# Designing a helical minibinder for an archaeal DUF1699 protein

The target is an archaeal protein containing a DUF1699 domain, and the sequence used here may be only one domain of it.

Target sequence: MKVFKAKRKEDMIAHIREGFTDAEVYITLRPCIDIVVELLENGPNLATIYCPPSLYKLTSDRVRHALEKVGISLEPMGGGAGRPRVYSENDVVEIRKLQKLGHSITRISKELGIPRRTIYYLLRDEDLGTRQP

The site lies on two neighbouring helical stretches and the loops that follow them. The binder is a 70-residue minibinder that meets it with two helices.

Starting binder: QSRREELELRFEYLLRRFNEARAALARDGSPASRRAFREAAREMAAMFRYLVENAAELERERERERERQQ

Predicted complex (target, then binder):
């Protein structure tokens, strides 16, 4: 997975323009049209764009629909490269509350900004207990 | 033949070209294949930007056309 980390849009675009071959990328800015078109032009194997959950929620429907049409997924992910977000017991409690209200894992993922596989992991870890430090 | 239909047809054409160029690049990583991909991707990205930036105006044009047909 390629990580594009920058504070400014222009800096991120400059890094994207170097080119990449990864199928999955993580970006630390909102997936706006300027960033998305640069990813398309410079990543021939691109299939999935990840970004922080808060920025995922701020992404326009127009950008989402256009990504869907070109077959690229946009998904929330709670961390940067090499430093994933540490999920706490509060996150598990929130997930359980929404499950009791009848929300699907997909809906819970969108509402909390937690990737579906992370939700399955958090719920599985509780069931199996932790073995690793 | 609305403007929306023409744009959809052009979008589908550009998407097909983009996917074909991407597949060709995967088979052959030559400089020529890489350049052809960049050209197809640039055209696809330009259409993508146009549709995103003009989505509200295109929707209003469609709505006005429906009202004239009433």
């Amino acid at each position: 997975m390629k990580v594009f980390k920058a504070k400014r849009k222009e800096d991120m675009i400059a890094h994207i323009r170097e080119g990449f071959t990864d199928a999955e990328v993580y970006i630390t800015l909102r997936p706006c049209i300027d960033i998305v078109v640069e990813l398309l032009e410079n990543g021939p194997n691109l299939a999935t764009i990840y970004c922080p959950p808060s920025l995922y929620k701020l992404t326009s429907d127009r950008v989402r629909h256009a990504l869907e049409k070109v077959g690229i997924s946009l998904e929330p992910m709670g961390g940067g490269a090499g430093r994933p977000r540490v999920y706490s017991e509060n996150d598990v409690v929130e997930i359980r509350k929404l499950q009791k209200l009848g929300h699907s894992i997909t809906r819970i993922s969108k509402e909390l900004g937690i990737p579906r596989r992370t939700i399955y992991y958090l719920l599985r870890d509780e069931d199996l207990g932790t073995r690793q430090p | 033949q609305s403007r929306r239909e023409e744009l959809e047809l052009r979008f589908e054409y550009l998407l097909r070209r983009f996917n074909e160029a991407r597949a060709a690049l995967a088979r052959d990583g030559s400089p020529a294949s890489r350049r052809a991909f960049r050209e197809a991707a640039r055209e696809m990205a330009a259409m993508f930007r146009y549709l995103v930036e003009n989505a509200a105006e295109l929707e209003r044009e469609r709505e006005r056309e429906r009202e004239r047909q009433q």

On the target, one stretch runs from Ile33 to Asn42 and leads into a loop containing Pro44. The other runs from Arg62 to Val70. Between them lies a hydrophobic patch that includes Ile33, Val36, Leu40, Ala66 and Leu67, with Asp34, Glu41, Arg62 and Lys69 providing charges around it.

All structures and binding effects here are computed predictions, not measurements. Each mutant is built on the current lead, meaning the best design so far, and compared with it. Mutations always refer to the binder.

## The periphery and the charged rim

Asp28Glu lengthens an acidic side chain in helix 1 that has no lasting contact with the target. Predicted binding is level with the starting design, which remains the lead. Glu28 makes no contact either, although binder Phe18 now rests against target Val70. Keeping the same charge away from the interface probably changes little.

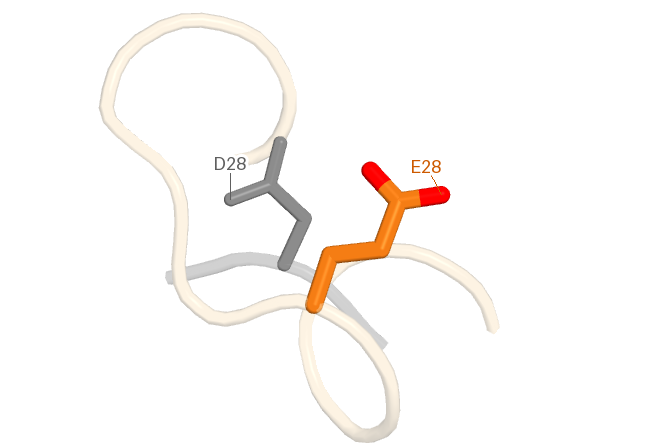
Asp28Glu has no target residue near enough to draw; close-ups show the old side chain in gray, the new one in orange and target residues in blue. In every panel, a dashed line is a polar contact in that particular model; the description keeps to bonds found in a majority of the models.

Arg49His replaces a helix 2 arginine that lies against target Ile33 and forms a salt bridge with Asp34. Predicted affinity goes down, and the mutant has no reliable placement on the target. Histidine is shorter and mostly uncharged at neutral pH, so it probably cannot supply both the reach and the charge of arginine.

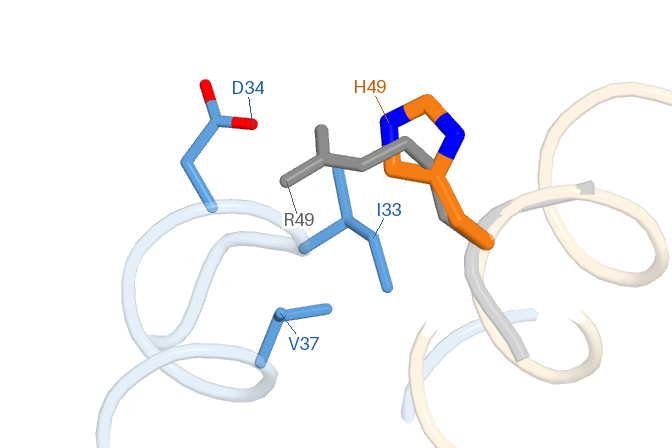
Arg49His beside target Ile33, Asp34 and Val37.

Arg38Glu/Ala55Leu changes two helix 2 residues: Arg38 grazes target Glu41, and Ala55 sits against Arg62. According to the prediction, this mutant binds less well than the current lead. Glu38 has no stable contact, and Leu55, despite its size, only brushes Arg62. An acid near target Glu41 may be unfavorable, or leucine may fit poorly, but the pair does not separate these effects.

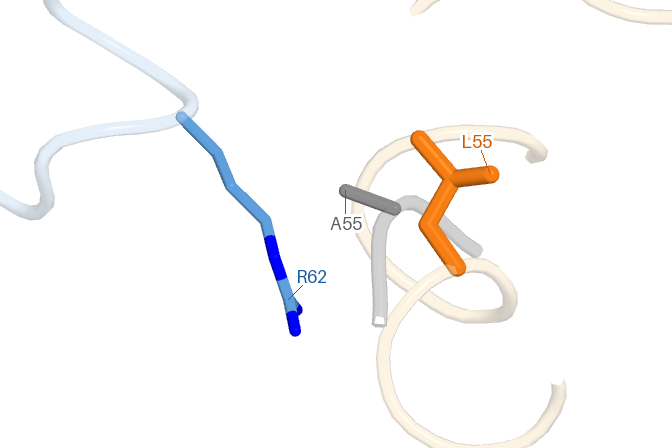
Ala55Leu beside target Arg62.

## The central face and its flanks

Leu15Phe/Ala41Phe puts rings where binder Leu15 contacts target Val70 and binder Ala41 contacts Glu41. The pair is worth noting because it impairs predicted binding. No dependable bound arrangement emerges. Both original residues already reach the target, so either ring could be crowding the interface.

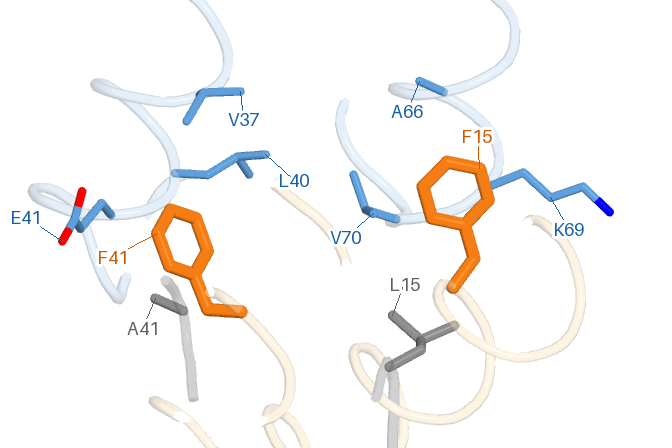
Leu15Phe/Ala41Phe with target Val37, Leu40, Glu41, Ala66, Lys69 and Val70.

Glu43Ala removes a helix 2 charge that makes no consistent target contact. Modelled binding stays flat, and the lead is kept. Ala43 also stays clear of the target, suggesting that this position contributes little to recognition.

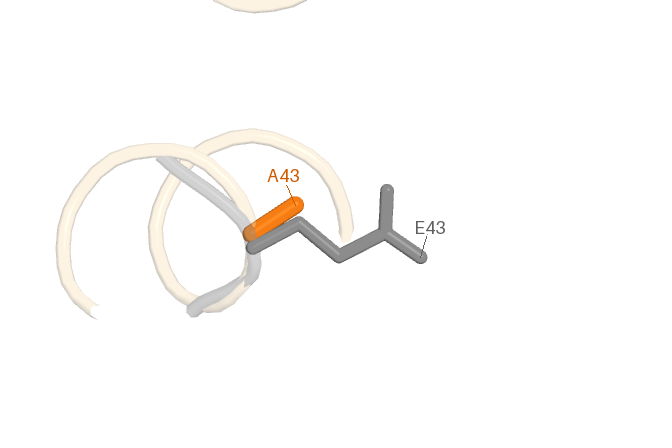
Glu43Ala, with no target residue close enough to show.

Phe11His/Ala45Phe/Phe48Tyr alters both helices. Phe11 lies on target Lys69 and Val70, Ala45 on Val37 and Glu41, and Phe48 on the central patch of Ile33, Val36, Leu40, Ala66 and Leu67. Computed affinity falls, and the position of the binder becomes uncertain. A ring at 45 may not fit, and a tyrosine hydroxyl at 48 may be costly to bury among hydrocarbons. No single mutation can be blamed.

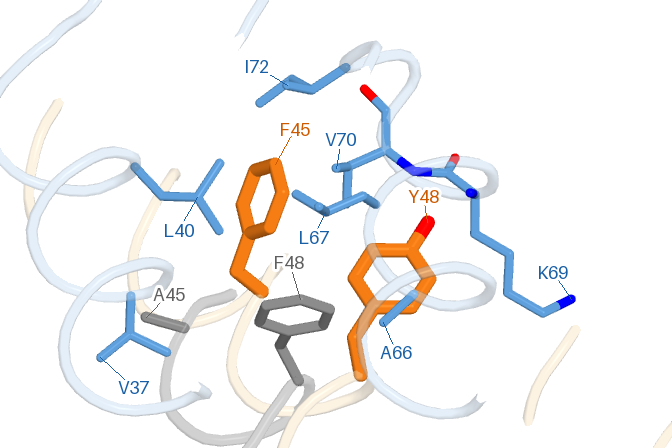
Ala45Phe and Phe48Tyr laid onto the earlier pose, near target Val37, Leu40, Ala66, Leu67 and Val70.

Phe11Gln/Phe48Asn turns two aromatic residues into amides, one at target Lys69 and Val70 and the other on the central patch. The prediction has this mutant binding far worse than the current lead, with no trustworthy docking. Position 48 is the likelier cause, though it is not isolated: a small polar group would leave hydrophobic surface uncovered and find few hydrogen-bonding partners there.

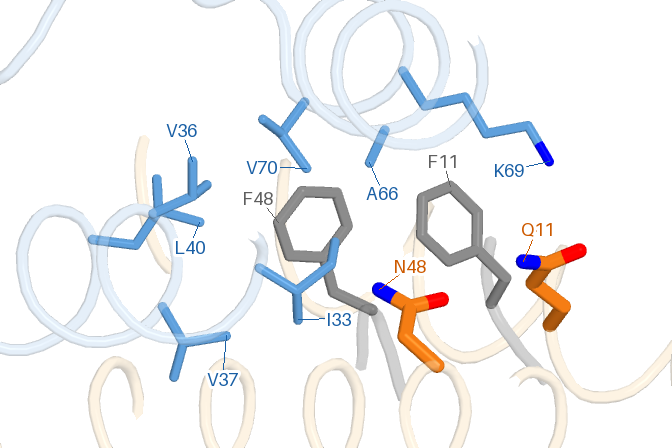
Phe11Gln/Phe48Asn with target Ile33, Val36, Val37, Leu40, Ala66, Lys69 and Val70.

Leu25Phe enlarges a helix 1 residue that rests on target Pro44. It deserves attention because this one change weakens predicted binding. The complex is too uncertain to read contacts from. Aromatic rings often stack well on proline, but here the space may suit leucine's smaller, branched shape better.

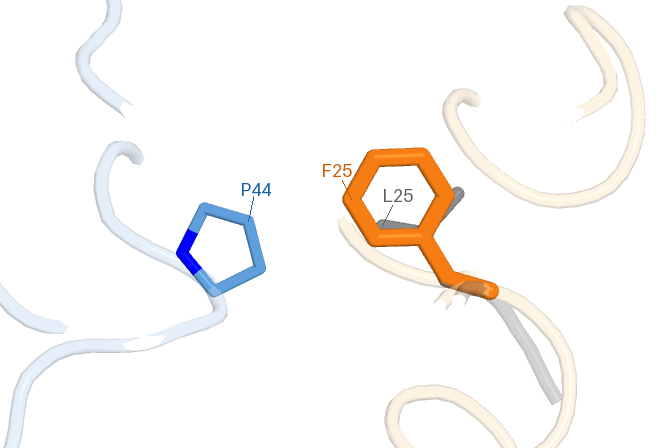
Leu25Phe laid onto the earlier pose, beside target Pro44.

## Around the target's Lys69, Val70 and Glu41

Phe11Asn replaces the helix 1 ring that covers target Lys69 and Val70. Predicted binding rises sharply, and this mutant becomes the current lead. Asn11 still lies against Lys69 and adds a hydrogen bond to its backbone, while binder Leu51 gains contact with Ala66. A smaller side chain may let the binder settle better against the end of this target helix, where backbone groups are accessible to an amide.

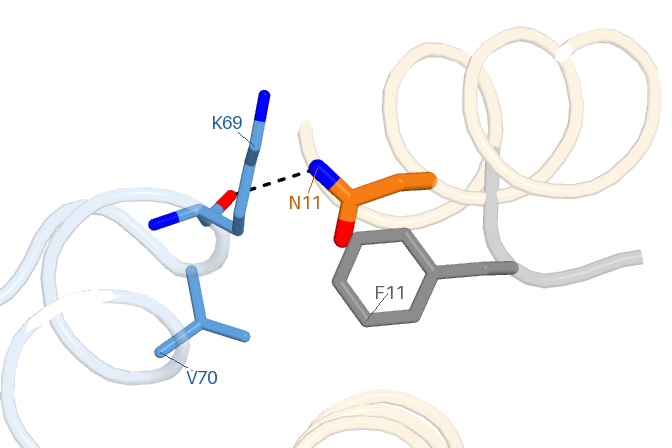
Phe11Asn beside target Lys69 and Val70.

Arg22Met/Ala41Leu/Met44Trp acts on three contacts in the new lead. Arg22 lies on target Pro44 and hydrogen-bonds to its backbone, Ala41 meets Glu41, and Met44 meets Val70. Expected affinity drops steeply.

The binder shifts, leaving Leu41 on target Val37, Leu40 and Glu41, Trp44 on Ile33 and Ala66, and Met22 just grazing Val70. Binder Leu25 and Phe37 leave Pro44, and Asn11 loses its hydrogen bond. Elsewhere, binder Leu15 reaches Lys69 and Glu8 pairs with Arg62, but Arg4 comes close to that same positive charge. Added bulk and a lost loop anchor may both contribute to the displacement.

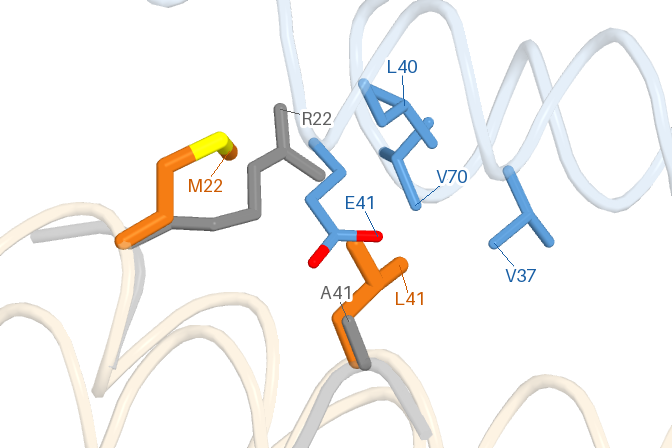
Arg22Met and Ala41Leu with target Val37, Leu40, Glu41 and Val70, the old binder laid onto the new pose.

Ala24Arg/Met44Leu combines a helix 1 position that makes no target contact with the methionine on target Val70. The model has this mutant binding better, and it takes over as the current lead. Leu44 keeps the Val70 contact, Arg24 stays off the target, and binder Arg42 now lies against Glu41. Leucine may fill the space with less flexibility than methionine, but an indirect effect of Arg24 cannot be excluded.

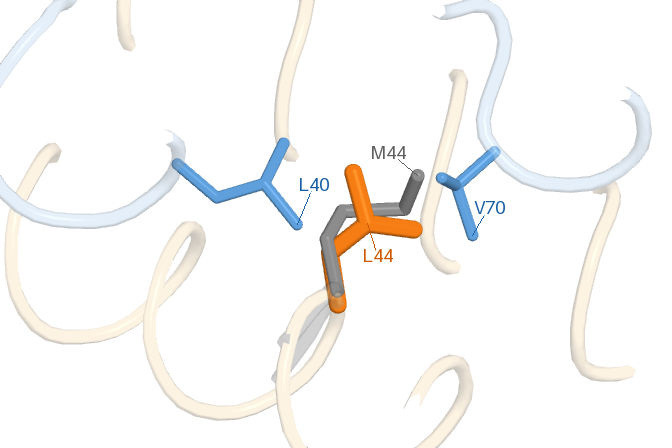
Met44Leu beside target Leu40 and Val70.

Asn11Gln/Phe18Trp enlarges two helix 1 residues, the asparagine bonded to the backbone of target Lys69 and a phenylalanine that skims Leu40. The combination merits a look because it lowers predicted binding. Gln11 rests on Lys69 without the hydrogen bond, and Trp18 only brushes Leu40, Gly43, Pro44 and Leu46. Binder Arg22 loses a hydrogen bond to the backbone of Leu46, while Phe37 and Arg42 leave Glu41. The extra volume seems to disturb neighbouring contacts without packing firmly itself.

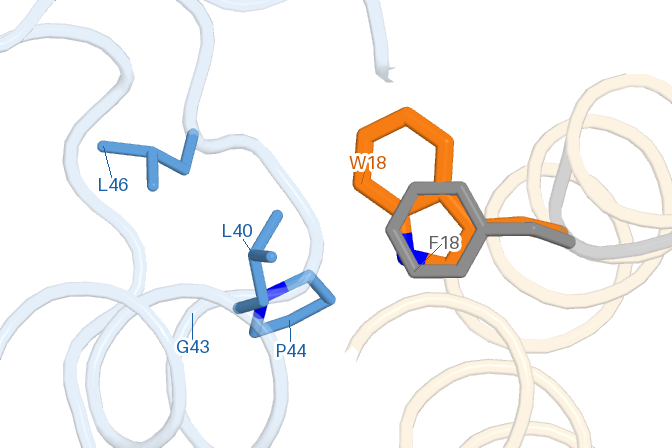
Phe18Trp near target Leu40, Gly43, Pro44 and Leu46.

Arg42Phe/Ala45Glu changes helix 2 where Arg42 meets target Glu41 and Ala45 sits on Val37 and Leu40. Predicted binding is far below that of the current lead, and the binder docks differently. Phe42 has no lasting contact, while Glu45 moves to Ile33 and forms a salt bridge with Arg62. A carboxylate probably sits badly on the hydrophobic surface that alanine covered, though losing Arg42 may also matter. A new salt bridge is no sign of progress when the original fit is gone.

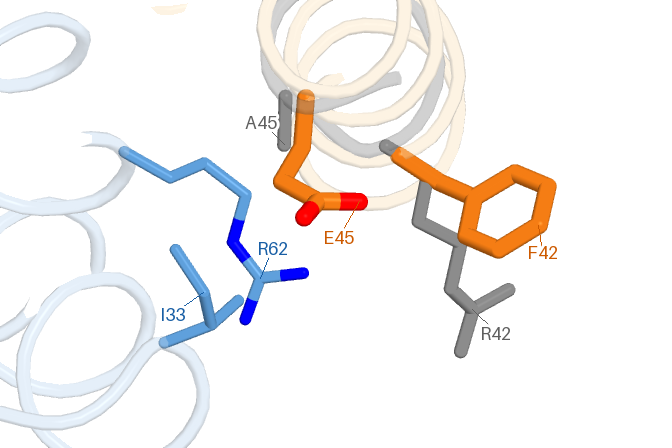
Arg42Phe/Ala45Glu with target Ile33 and Arg62, the old binder laid onto the new pose.

Arg42Gln/Leu44Phe/Ala55Ser alters the helix 2 residues lying on target Glu41, Val70 and Arg62, respectively. Modelled affinity takes a large step down. Gln42 scarcely reaches Glu41, Phe44 contacts Leu40 as well as Val70, and Ser55 stays on Arg62.

Binder Leu15 and Phe18 gain packing, but Asn11 loses its hydrogen bond, Arg22 no longer lies flat on Pro44, and Phe37 leaves Glu41. The ring at 44 may be wedging the surfaces apart, or the charge at 42 may be missed. These mutations cannot be judged separately.

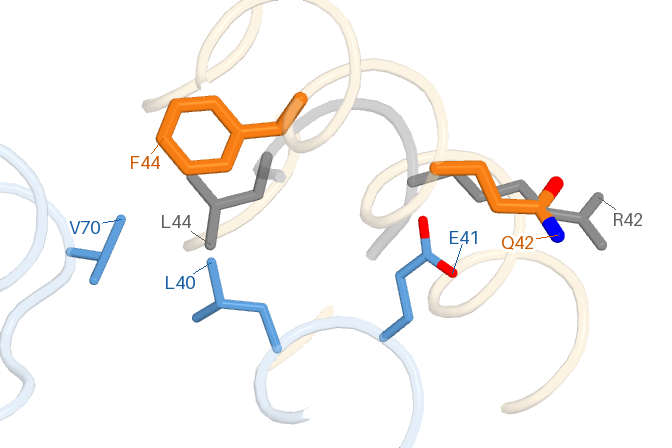
Arg42Gln and Leu44Phe with target Leu40, Glu41 and Val70.

Leu51Met/Glu67Ala changes a leucine on target Ala66 and Lys69, along with a glutamate far along helix 2 that makes no contact. According to the prediction, the mutant binds much like the current lead, which stays in place. Met51 keeps both contacts and Ala67 makes none, while binder Arg42 slips off Glu41. Position 51 appears to accept either medium-sized hydrophobic residue, and the Arg42 contact seems dispensable here.

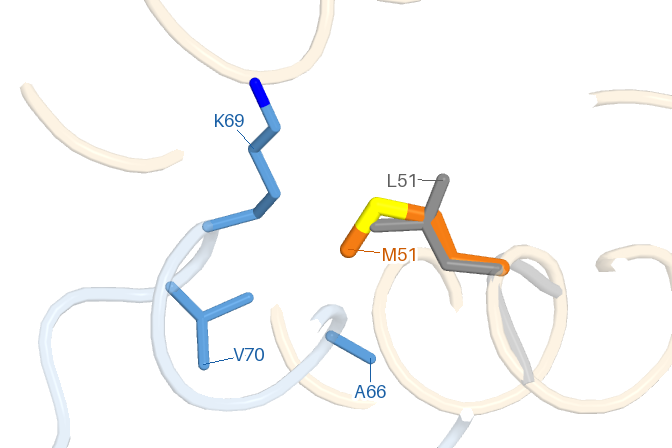
Leu51Met with target Ala66, Lys69 and Val70.

## The target's Pro44 loop and the length of the interface

Arg22Leu replaces the arginine that lies across target Pro44 and hydrogen-bonds to the backbones of Pro44 and Leu46. It is instructive because it greatly weakens predicted binding. Leu22 still contacts Pro44 but cannot make those hydrogen bonds. Binder Phe37 and Ala41 leave Glu41, while Phe48 and Arg49 pick up Val37. Hydrophobic contact alone seems insufficient at this loop, where arginine's polar tip probably helps hold the binder in register.

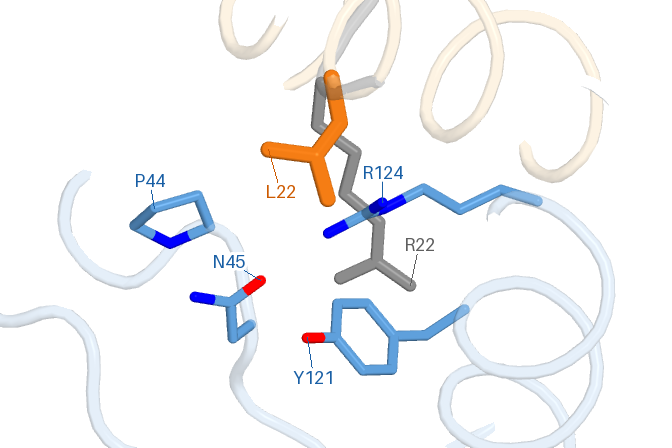
Arg22Leu with target Pro44, Asn45, Tyr121 and Arg124, the old binder laid onto the new pose.

Asn11Val exchanges the amide bonded to the backbone of target Lys69 for a small hydrophobic group. Computed binding is about unchanged, so the lead keeps Asn11. Val11 only skims Lys69, binder Arg22 loses its bond to Leu46, and Phe37 leaves Glu41. Since valine does about as well without a hydrogen bond, the gain from Phe11Asn probably owes more to removing the ring than to adding the amide.

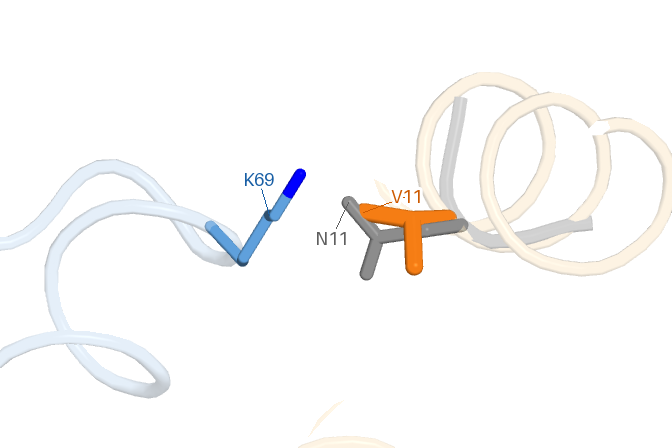
Asn11Val beside target Lys69, the old binder laid onto the new pose.

Ala45Pro/Phe48Tyr changes the middle of helix 2, where Ala45 contacts target Val37 and Leu40, and Phe48 covers Ile33, Val36, Ala66, Leu67 and Val70. Predicted affinity falls a long way, and no credible bound position is found. Proline lacks the backbone NH that a helix needs and may distort this one, while tyrosine again brings a hydroxyl to the hydrophobic patch. Either could account for the loss.

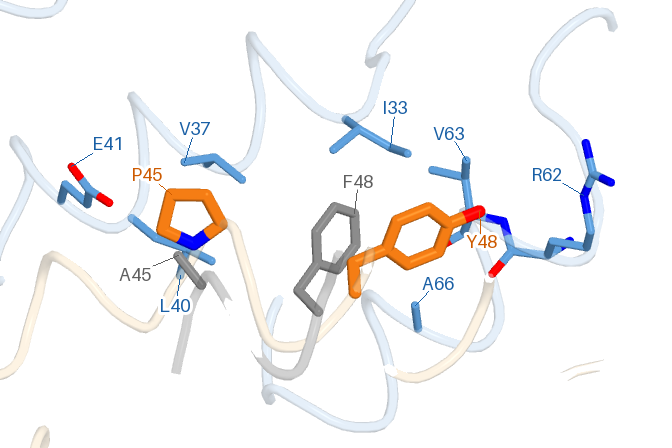
Ala45Pro/Phe48Tyr laid onto the earlier pose, near target Ile33, Val37, Leu40, Glu41, Arg62, Val63 and Ala66.

Leu9Ala/Arg38Lys/Ala56Asp changes two residues with no regular target contact, Leu9 and Ala56, and an arginine that hydrogen-bonds to target Asn42. The prediction puts this mutant ahead, and it becomes the current lead. Lys38 keeps the Asn42 bond and adds one to the backbone of Glu41, Asp56 forms a salt bridge with Arg62, and Ala9 stays off the target. Polar contacts at opposite ends of the site plausibly explain the gain, though none of these mutations is tested alone.

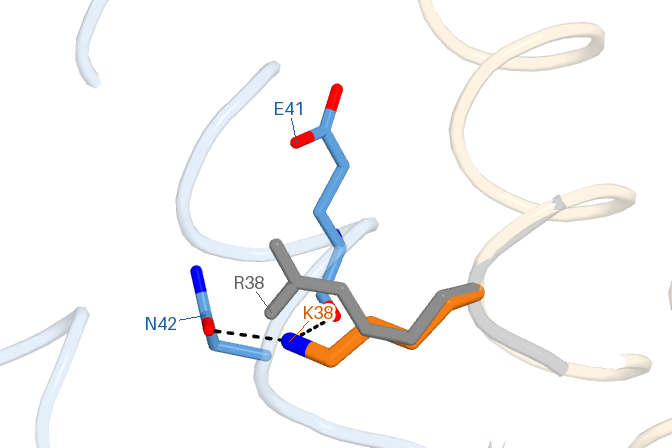
Arg38Lys with target Glu41 and Asn42.

## What this target wants from a binder

The best design overall carries Leu9Ala/Phe11Asn/Ala24Arg/Arg38Lys/Met44Leu/Ala56Asp. It is predicted to bind far better than the starting design, and its interface is modelled with confidence.

Final binder: QSRREELEARNEYLLRRFNEARARLARDGSPASRRAFKEAARELAAMFRYLVENADELERERERERERQQ

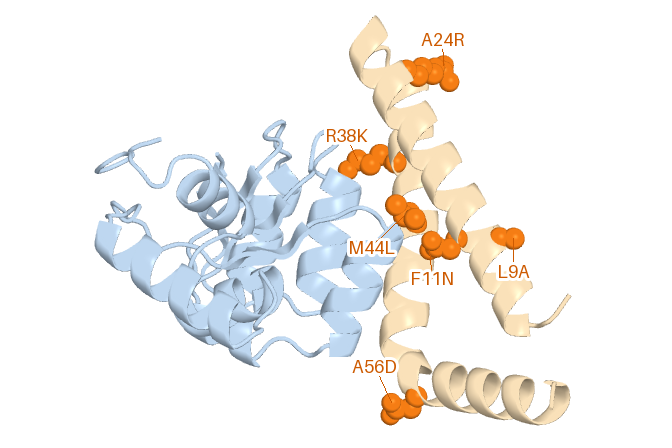
The final complex, with the target in pale blue, the binder in pale orange and side chains that differ from the start as orange spheres.

The predictions favor a hydrophobic centre built around binder Phe48, which covers the patch between the target's helices. Val52 extends this over target Ile33, Arg62 and Val63. Leu15 and Leu44 meet Val70, and leucine or methionine at 51 covers Ala66 and Lys69. Alanine is favored at 41, 45 and 55, where helix 2 passes close to the target, although the evidence at these positions and at 48 comes only from combined mutations.

At the edges, the clearest predicted preferences come from single mutations. Binder Arg22 holds the backbone of the target's Pro44 loop, with Leu25 alongside it, and Arg49 pairs with target Asp34. Position 11 prefers a compact residue such as asparagine or valine to phenylalanine. Lys38 near target Glu41 and Asn42, and Asp56 opposite Arg62, are favored as part of a group. Binder positions 28, 43 and 67 lie off the interface and tolerate the changes tried.

The predictions argue against giving up the arginine at 22 or 49, putting a polar group at 48, or placing an acid or proline at 45. They also discourage extra aromatic bulk: every mutant with a new or larger ring at 15, 18, 25, 41, 42, 44 or 45 is predicted to bind worse, though only Leu25Phe shows this in isolation. The favored binder fits closely over the hydrophobic patch and is held at the rim by well-placed polar side chains.